The target is a two-component sensor and regulator histidine kinase response regulator from Legionella, possibly a single domain of it.

Target sequence: MIIILVEDNPVNQSIMKKILESNVNNVLVKVIGNGEEAVKFFNNKANLHFNLIILDGNLGSKSINGPQVAEAIVKAEIDAPIALWTDDKVMIETMEEVFGRTLPHLDKSPINKTNIINVVKTILDPTTEPTTNRRMTY

Starting nanobody (VHH), numbered sequentially along the chain: EVQLVESGGGLVQPGGSLRLSCTASGMDIELNVMGWYRQAPGNQRELAATIFPMGTTNYADSVKGRFTISRDKNTVYLQMNSLKPEDTAVYYCHLVDLENKESATRYWGQGTQVTVSS

Predicted starting complex, target first:
């Protein structure tokens, strides 16, 4: 399984990567540490098979943050599940408008390991059919 | 201080066209989300069109194919073609400031009236 983590804070990168690697079997976590690299990565048409993209809102850039990365994902027509990892309500709403749908949210302040594991496993387990944040109709 | 100044509203016959403009000051709109919302009497304010920093656009289903959002420098435009009576509303310019590290912020213009009537 391939999870793309778009997150600029090195402490948050390490915590999330450890949570995923300890709790998801056969996972490769690719960390992208800034918005500019994320846009370039998603614009590359070579191979776009991901099982999940975890996207932060604030990436520490004046010009390329979560909404711009979301635009790149949509423009590239990537059909991978998206989970948002931010507590900023306006940023969440903006990114959901870019994607045209509501998305699963992961807690960040404080980081909630149980919430992260439950949401991620629900997204990655095709035998689970929750009525919650997983996108089932789009 | 962020200020949004709208213009271009007015009275038009059904099937006519109008072009709304919104000029922003105190902020660079190319780095932020710009859009138009509208509110008819007795209704909630609703999205009409959005343009995102990298050029993605979003339209309400009710206006798709008739309205076009665009921007040039610090002005965002809404070209409204094939206008219908149900497009009658106050149109608000909208900006989402993405630069605040703690919280993104929304700004609104004061609105411009569009009336589509025989």
């Amino acid at each position: 399984m391939i999870i793309i983590l778009v997150e600029d804070n090195p402490v948050n990168q390490s915590i999330m990567k450890k949570i995923l690697e300890s709790n998801v079997n056969n996972v490769l976590v690719k960390v992208i540490g800034n918005g500019e690299e994320a846009v370039k990565f998603f614009n590359n048409k070579a191979n776009l098979h991901f099982n999940l993209i975890i996207l932060d809102g604030n990436l520490g850039s004046k010009s390329i943050n979560g909404p711009q990365v979301a635009e790149a994902i949509v423009k590239a027509e990537i059909d991978a599940p998206i989970a948002l990892w931010t507590d900023d309500k306006v940023m969440i709403e903006t990114m959901e408008e870019v994607f045209g749908r509501t998305l699963p949210h992961l807690d960040k302040s404080p980081i909630n390991k149980t919430n992260i594991i439950n949401v991620v496993k629900t997204i990655l387990d095709p035998t689970t059919e929750p009525t919650t944040n997983r996108r089932m109709t789009y | 201080e962020v200020q949004l100044v709208e213009s271009g509203g007015g009275l038009v016959q059904p099937g006519g066209s109008l072009r709304l403009s919104c000029t922003a000051s105190g902020m660079d709109i190319e780095l932020n989300v710009m859009g138009w919302y509208r509110q008819a009497p007795g209704n909630q304010r609703e999205l009409a069109a959005t343009i995102f920093p990298m050029g993605t656009t979003n339209y309400a289903d009710s206006v798709k194919g008739r309205f076009t959002i665009s921007r040039d420098k610090n002005t965002v435009y809404l070209q409204m073609n094939s206008l219908k009576p149900e497009d009658t509303a106050v149109y608000y310019c909208h900006l989402v400031d993405l630069e605040n590290k703690e919280s993104a912020t929304r700004y609104w213009g004061q609105g411009t009236q569009v009336t589509v009537s025989s």

All structures and effects on binding described here were computed, not measured.

The first variant carried F52→M in the binder's CDR2, where the phenylalanine lay against target E71, E97 and V98. It ranked far lower than the starting design. No reliable pose emerged, perhaps because a flexible methionine cannot stand in for a broad, rigid ring.

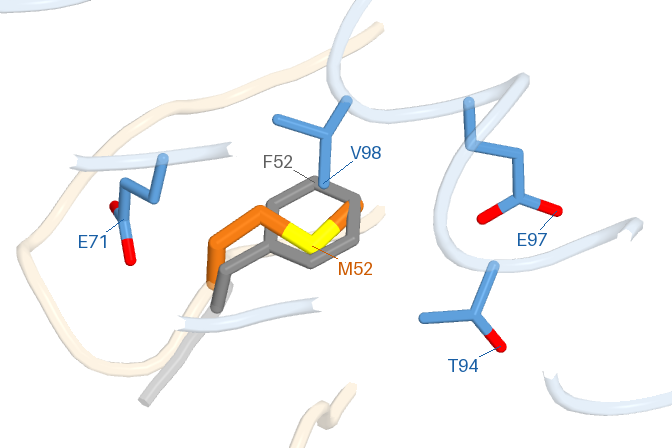
F52→M is shown near target E71, T94, E97 and V98, with the old side chain gray, the new one orange and target residues blue. Only one of the repeated predictions is pictured each time, with dashes for its possible hydrogen bonds; only those that persist from model to model count as bonds in the text.

P53→V + E102→L changed a CDR2 proline resting on target Q68 and a CDR3 glutamate that grazed target D88. The pair was predicted to be very harmful. V53 kept the Q68 contact and added a backbone hydrogen bond to target E71, while L102 stayed peripheral. Binder T50 lost its packing against target E97, and binder N58 shifted its hydrogen bond to that residue's backbone. CDR2 may have been disturbed, though neither substitution was tested alone.

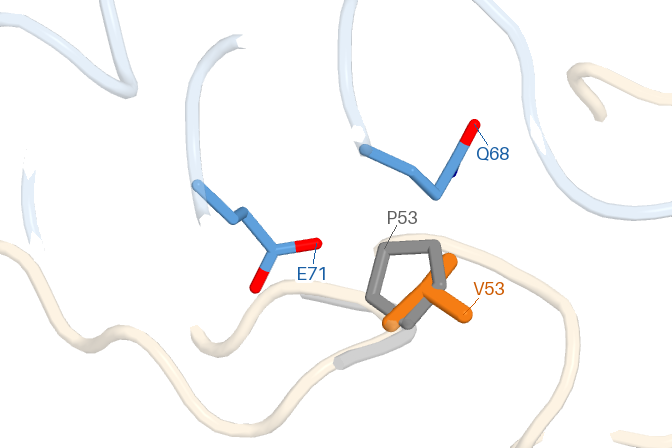
P53→V is shown with target Q68 and E71.

Next came M54→F + K101→P. In CDR2, M54 touched target Q68 and E71, with backbone hydrogen bonds to E71 and K75; in CDR3, the backbone of K101 bonded to target N58. This variant ranked much lower and could not be placed reliably. Either the bulky ring or proline's constraint on the backbone could have been responsible.

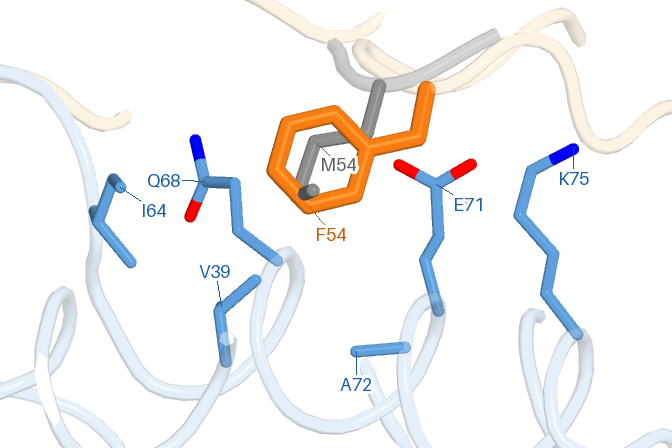
M54→F is shown with target V39, I64, Q68, E71, A72 and K75.

L31→I + T50→Y altered a CDR1 leucine lying against target S63 and a CDR2 threonine that both touched and hydrogen-bonded to target E97. Binding was predicted to be far weaker. The pose was too uncertain to reveal whether the branched isoleucine, the larger tyrosine or both were at fault.

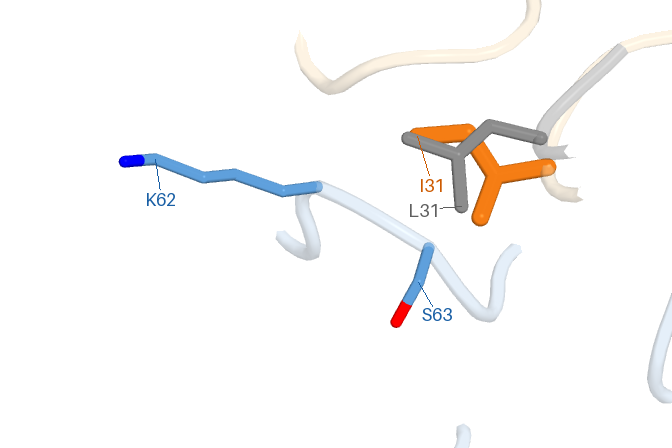
L31→I is shown with target K62 and S63.

M54→L replaced only the methionine beside target Q68 and E71. It ranked higher and became the running best. Leucine kept both contacts and the backbone bond to E71, although the bond to target K75 disappeared. The contacts do not explain the gain, but a compact, less flexible hydrophobic side chain may fit this spot more easily.

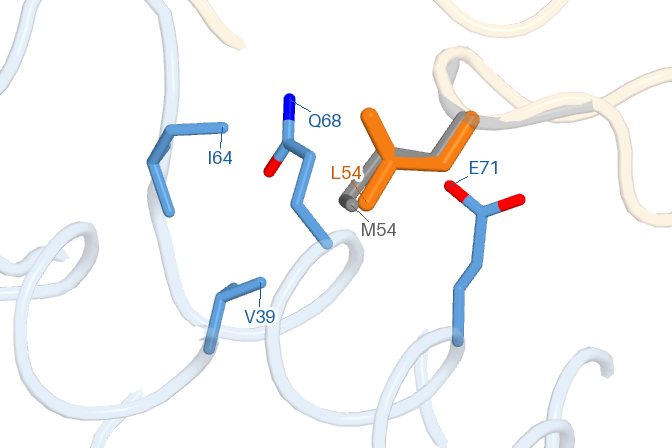
M54→L is shown with target V39, I64, Q68 and E71.

On that background, P53→S exchanged the proline against target Q68 for a small polar residue. The substitution was predicted to be strongly harmful. Serine nevertheless hydrogen-bonded to Q68, and new backbone bonds joined binder S53, L31 and L98 to target E71, Q68 and N65, respectively. Binder N58, however, lost its bond to target E97. Both variants lacking P53 had disturbed that bond, suggesting that proline holds CDR2 in a useful shape.

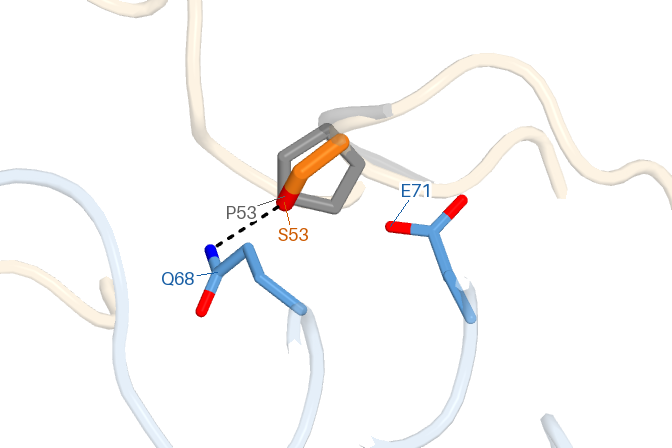
P53→S is shown with target Q68 and E71.

F52→M was then tried with L54 in place, again removing the ring that met target E71, E97 and V98. It fell far below the running best. As before, there was no dependable pose, so the leucine had apparently not made the ring dispensable.

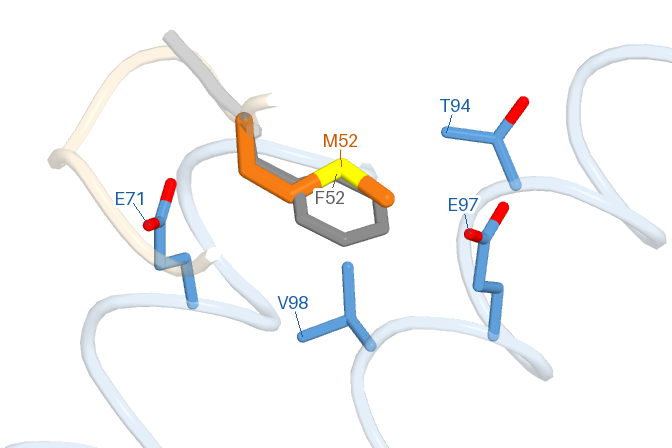
F52→M is shown with target E71, T94, E97 and V98.

L54→Y + S103→N changed the leucine against target Q68 and E71, along with a CDR3 serine at the fringe of target D88. This variant was predicted to bind much more weakly, and its placement was uncertain. Both variants with an aromatic residue at binder position 54 had now fared poorly, hinting at limited room, although each carried another substitution.

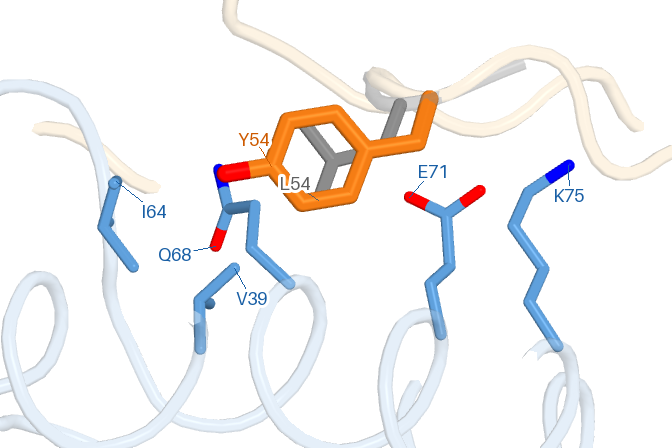
L54→Y is shown with target V39, I64, Q68, E71 and K75.

E99→W + A104→Y put large rings into CDR3. E99 had only brushed target K62, while A104 touched target V90 and M91 and made a backbone hydrogen bond to D88. The variant ranked lower. W99 spread across the target from S61 to N65, Y104 lay against D88, V90 and M91, and binder L98 gained a backbone bond to target N65. However, the backbone bonds from binder 104 to target D88 and binder K101 to target N58 vanished, as did binder R106's contact with target V90. The added bulk probably displaced the loop.

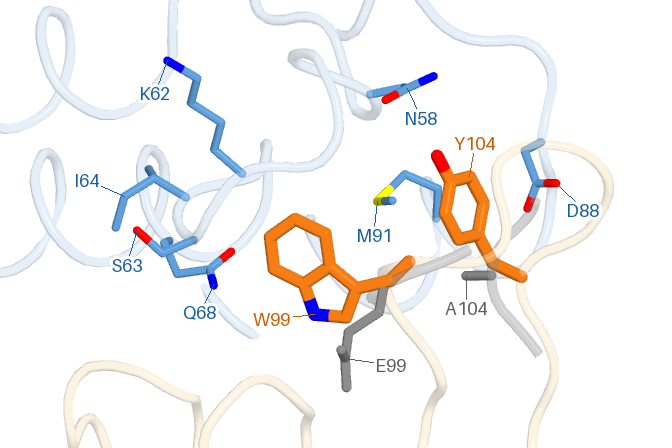
E99→W and A104→Y are shown with target N58, K62, S63, I64, Q68, D88 and M91.

F52→W enlarged the aromatic side chain facing target E71, E97 and V98. It was predicted to be very harmful, leaving no trustworthy pose. Together with the methionine results, this suggested that the site needs phenylalanine's particular size and shape, and that aromatic character alone is not enough.

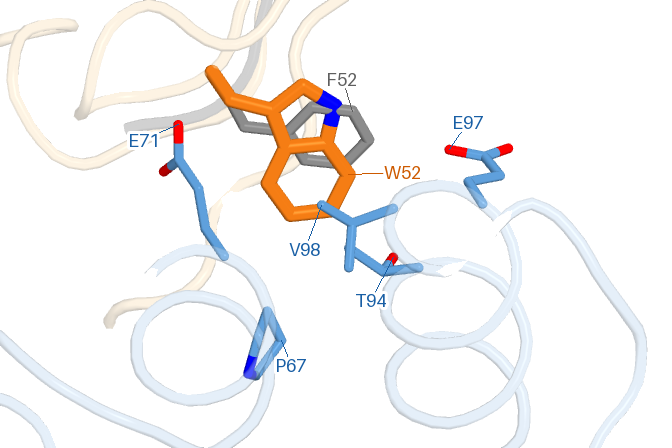
F52→W is shown with target P67, E71, T94, E97 and V98.

S103→D replaced the serine that lightly touched target D88. The variant ranked far lower. Although binder F52 gained contact with target T94, the new aspartate sat close to D88, and repulsion between the negative charges was the likely cost.

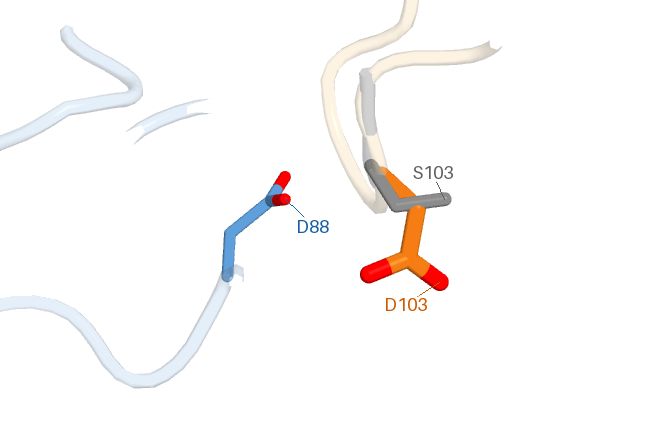
S103→D is shown with target D88.

A104→F + R106→H changed neighboring CDR3 contacts: A104 met target D88, V90 and M91, while R106 leaned on target V90 and formed a salt bridge with E93. Much weaker binding was predicted, and the complex could not be modelled with confidence. Phenylalanine may have crowded the loop, and the shorter, mostly neutral histidine would be a poor salt-bridge partner, but their effects could not be separated.

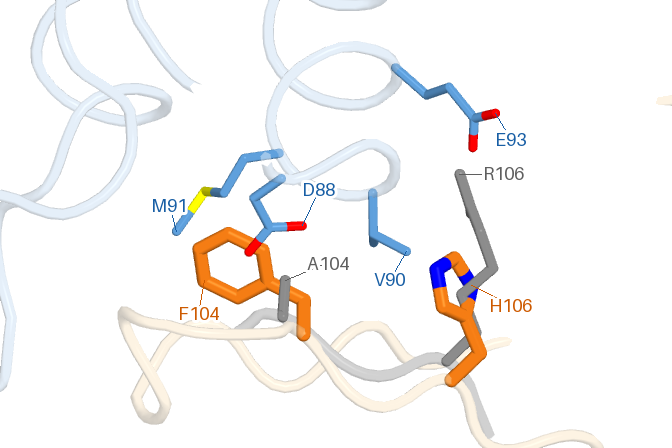
A104→F and R106→H are shown with target D88, V90, M91 and E93, the variant laid onto the earlier design's pose.

N58→R lengthened the binder's CDR2 residue that hydrogen-bonded to target E97. It was predicted to be helpful and joined L54 in the running best. Arginine bonded to the backbone of target E97 and V98, at the end of a helix. Its reach and positive charge probably suited the carbonyl oxygens exposed there.

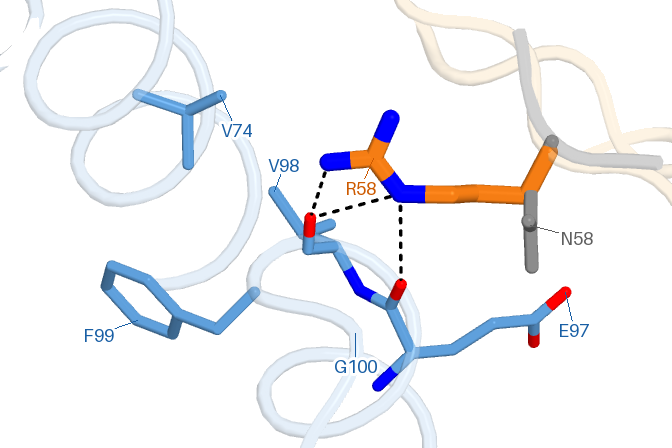
Binder N58→R is shown with target V74, E97, V98, F99 and G100.

L31→N + S103→R changed the leucine against target S63 and the serine near target D88. The variant was predicted to bind more tightly, and both substitutions were carried forward. N31 kept the S63 contact, hydrogen-bonded to the backbone of target K62 and used its own backbone to bond to target Q68. Binder L98 also gained a backbone bond to target N65. R103 only skimmed target D87, D88 and K89, but its charge may have complemented the aspartates. Either substitution, or both, could account for the gain.

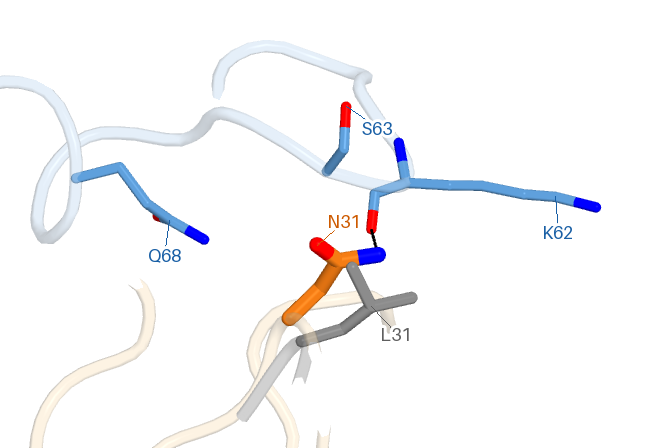
L31→N is shown with target K62, S63 and Q68.

T50→Y, this time alone, replaced the threonine that touched and hydrogen-bonded to target E97. It ranked lower than the running best. Tyrosine still lay against E97 but made no hydrogen bond, suggesting that threonine's short side chain positions its hydroxyl better.

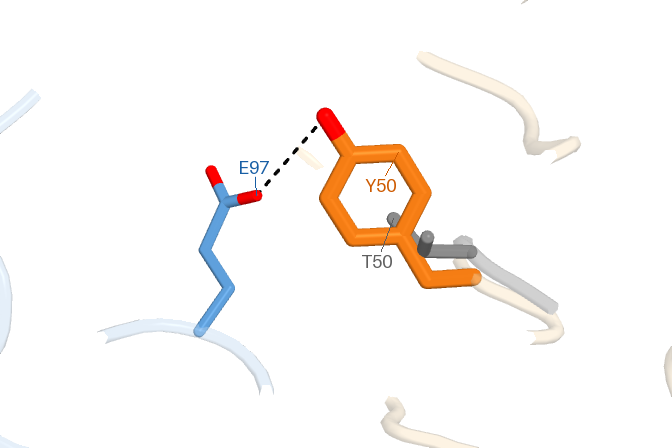
T50→Y is shown with target E97.

The best design overall carried L31→N + M54→L + N58→R + S103→R. It ranked far higher than the starting design, and its interface was predicted with confidence.

Final sequence: EVQLVESGGGLVQPGGSLRLSCTASGMDIENNVMGWYRQAPGNQRELAATIFPLGTTRYADSVKGRFTISRDKNTVYLQMNSLKPEDTAVYYCHLVDLENKERATRYWGQGTQVTVSS

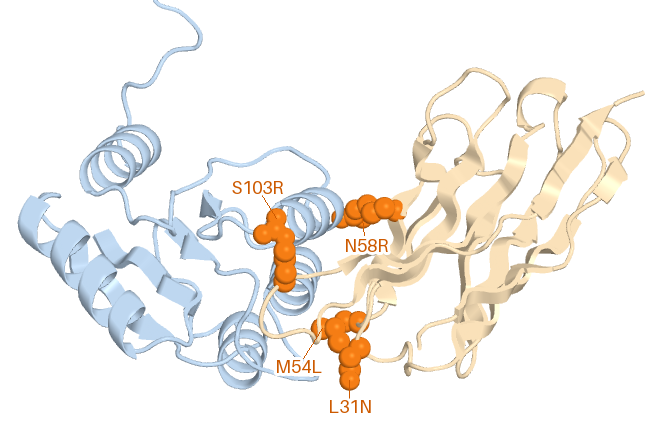
The whole final complex is shown with the target pale blue, the binder pale orange and the side chains that differ from the start as orange spheres.

For this target, the predictions favored a closely fitted CDR2 against the helices bearing Q68, E71, E97 and V98. In the binder, that meant phenylalanine at 52, proline at 53, a medium-sized aliphatic residue such as leucine at 54, and hydrogen bonds from the backbone of 54–56 and the T56 side chain to target E71. A short hydroxyl side chain at binder 50 suited target E97, and arginine at binder 58 suited the nearby helix end.

In CDR3, the favored design kept L98 against target P67 and M91, K101's backbone bonded to target N58, a small A104 beside target D88, V90 and M91, and R106 paired with target E93. A polar asparagine at binder 31 and a positive arginine at 103 were favored as a pair.

The predictions argued against replacing binder F52 or P53, putting tyrosine at 50, or placing a negative charge near target D88. Large rings at binder 54, 99 and 104 also looked unfavorable, though they were tested only in combinations. Extra contacts were not enough when they came at the expense of existing hydrogen bonds in the loops.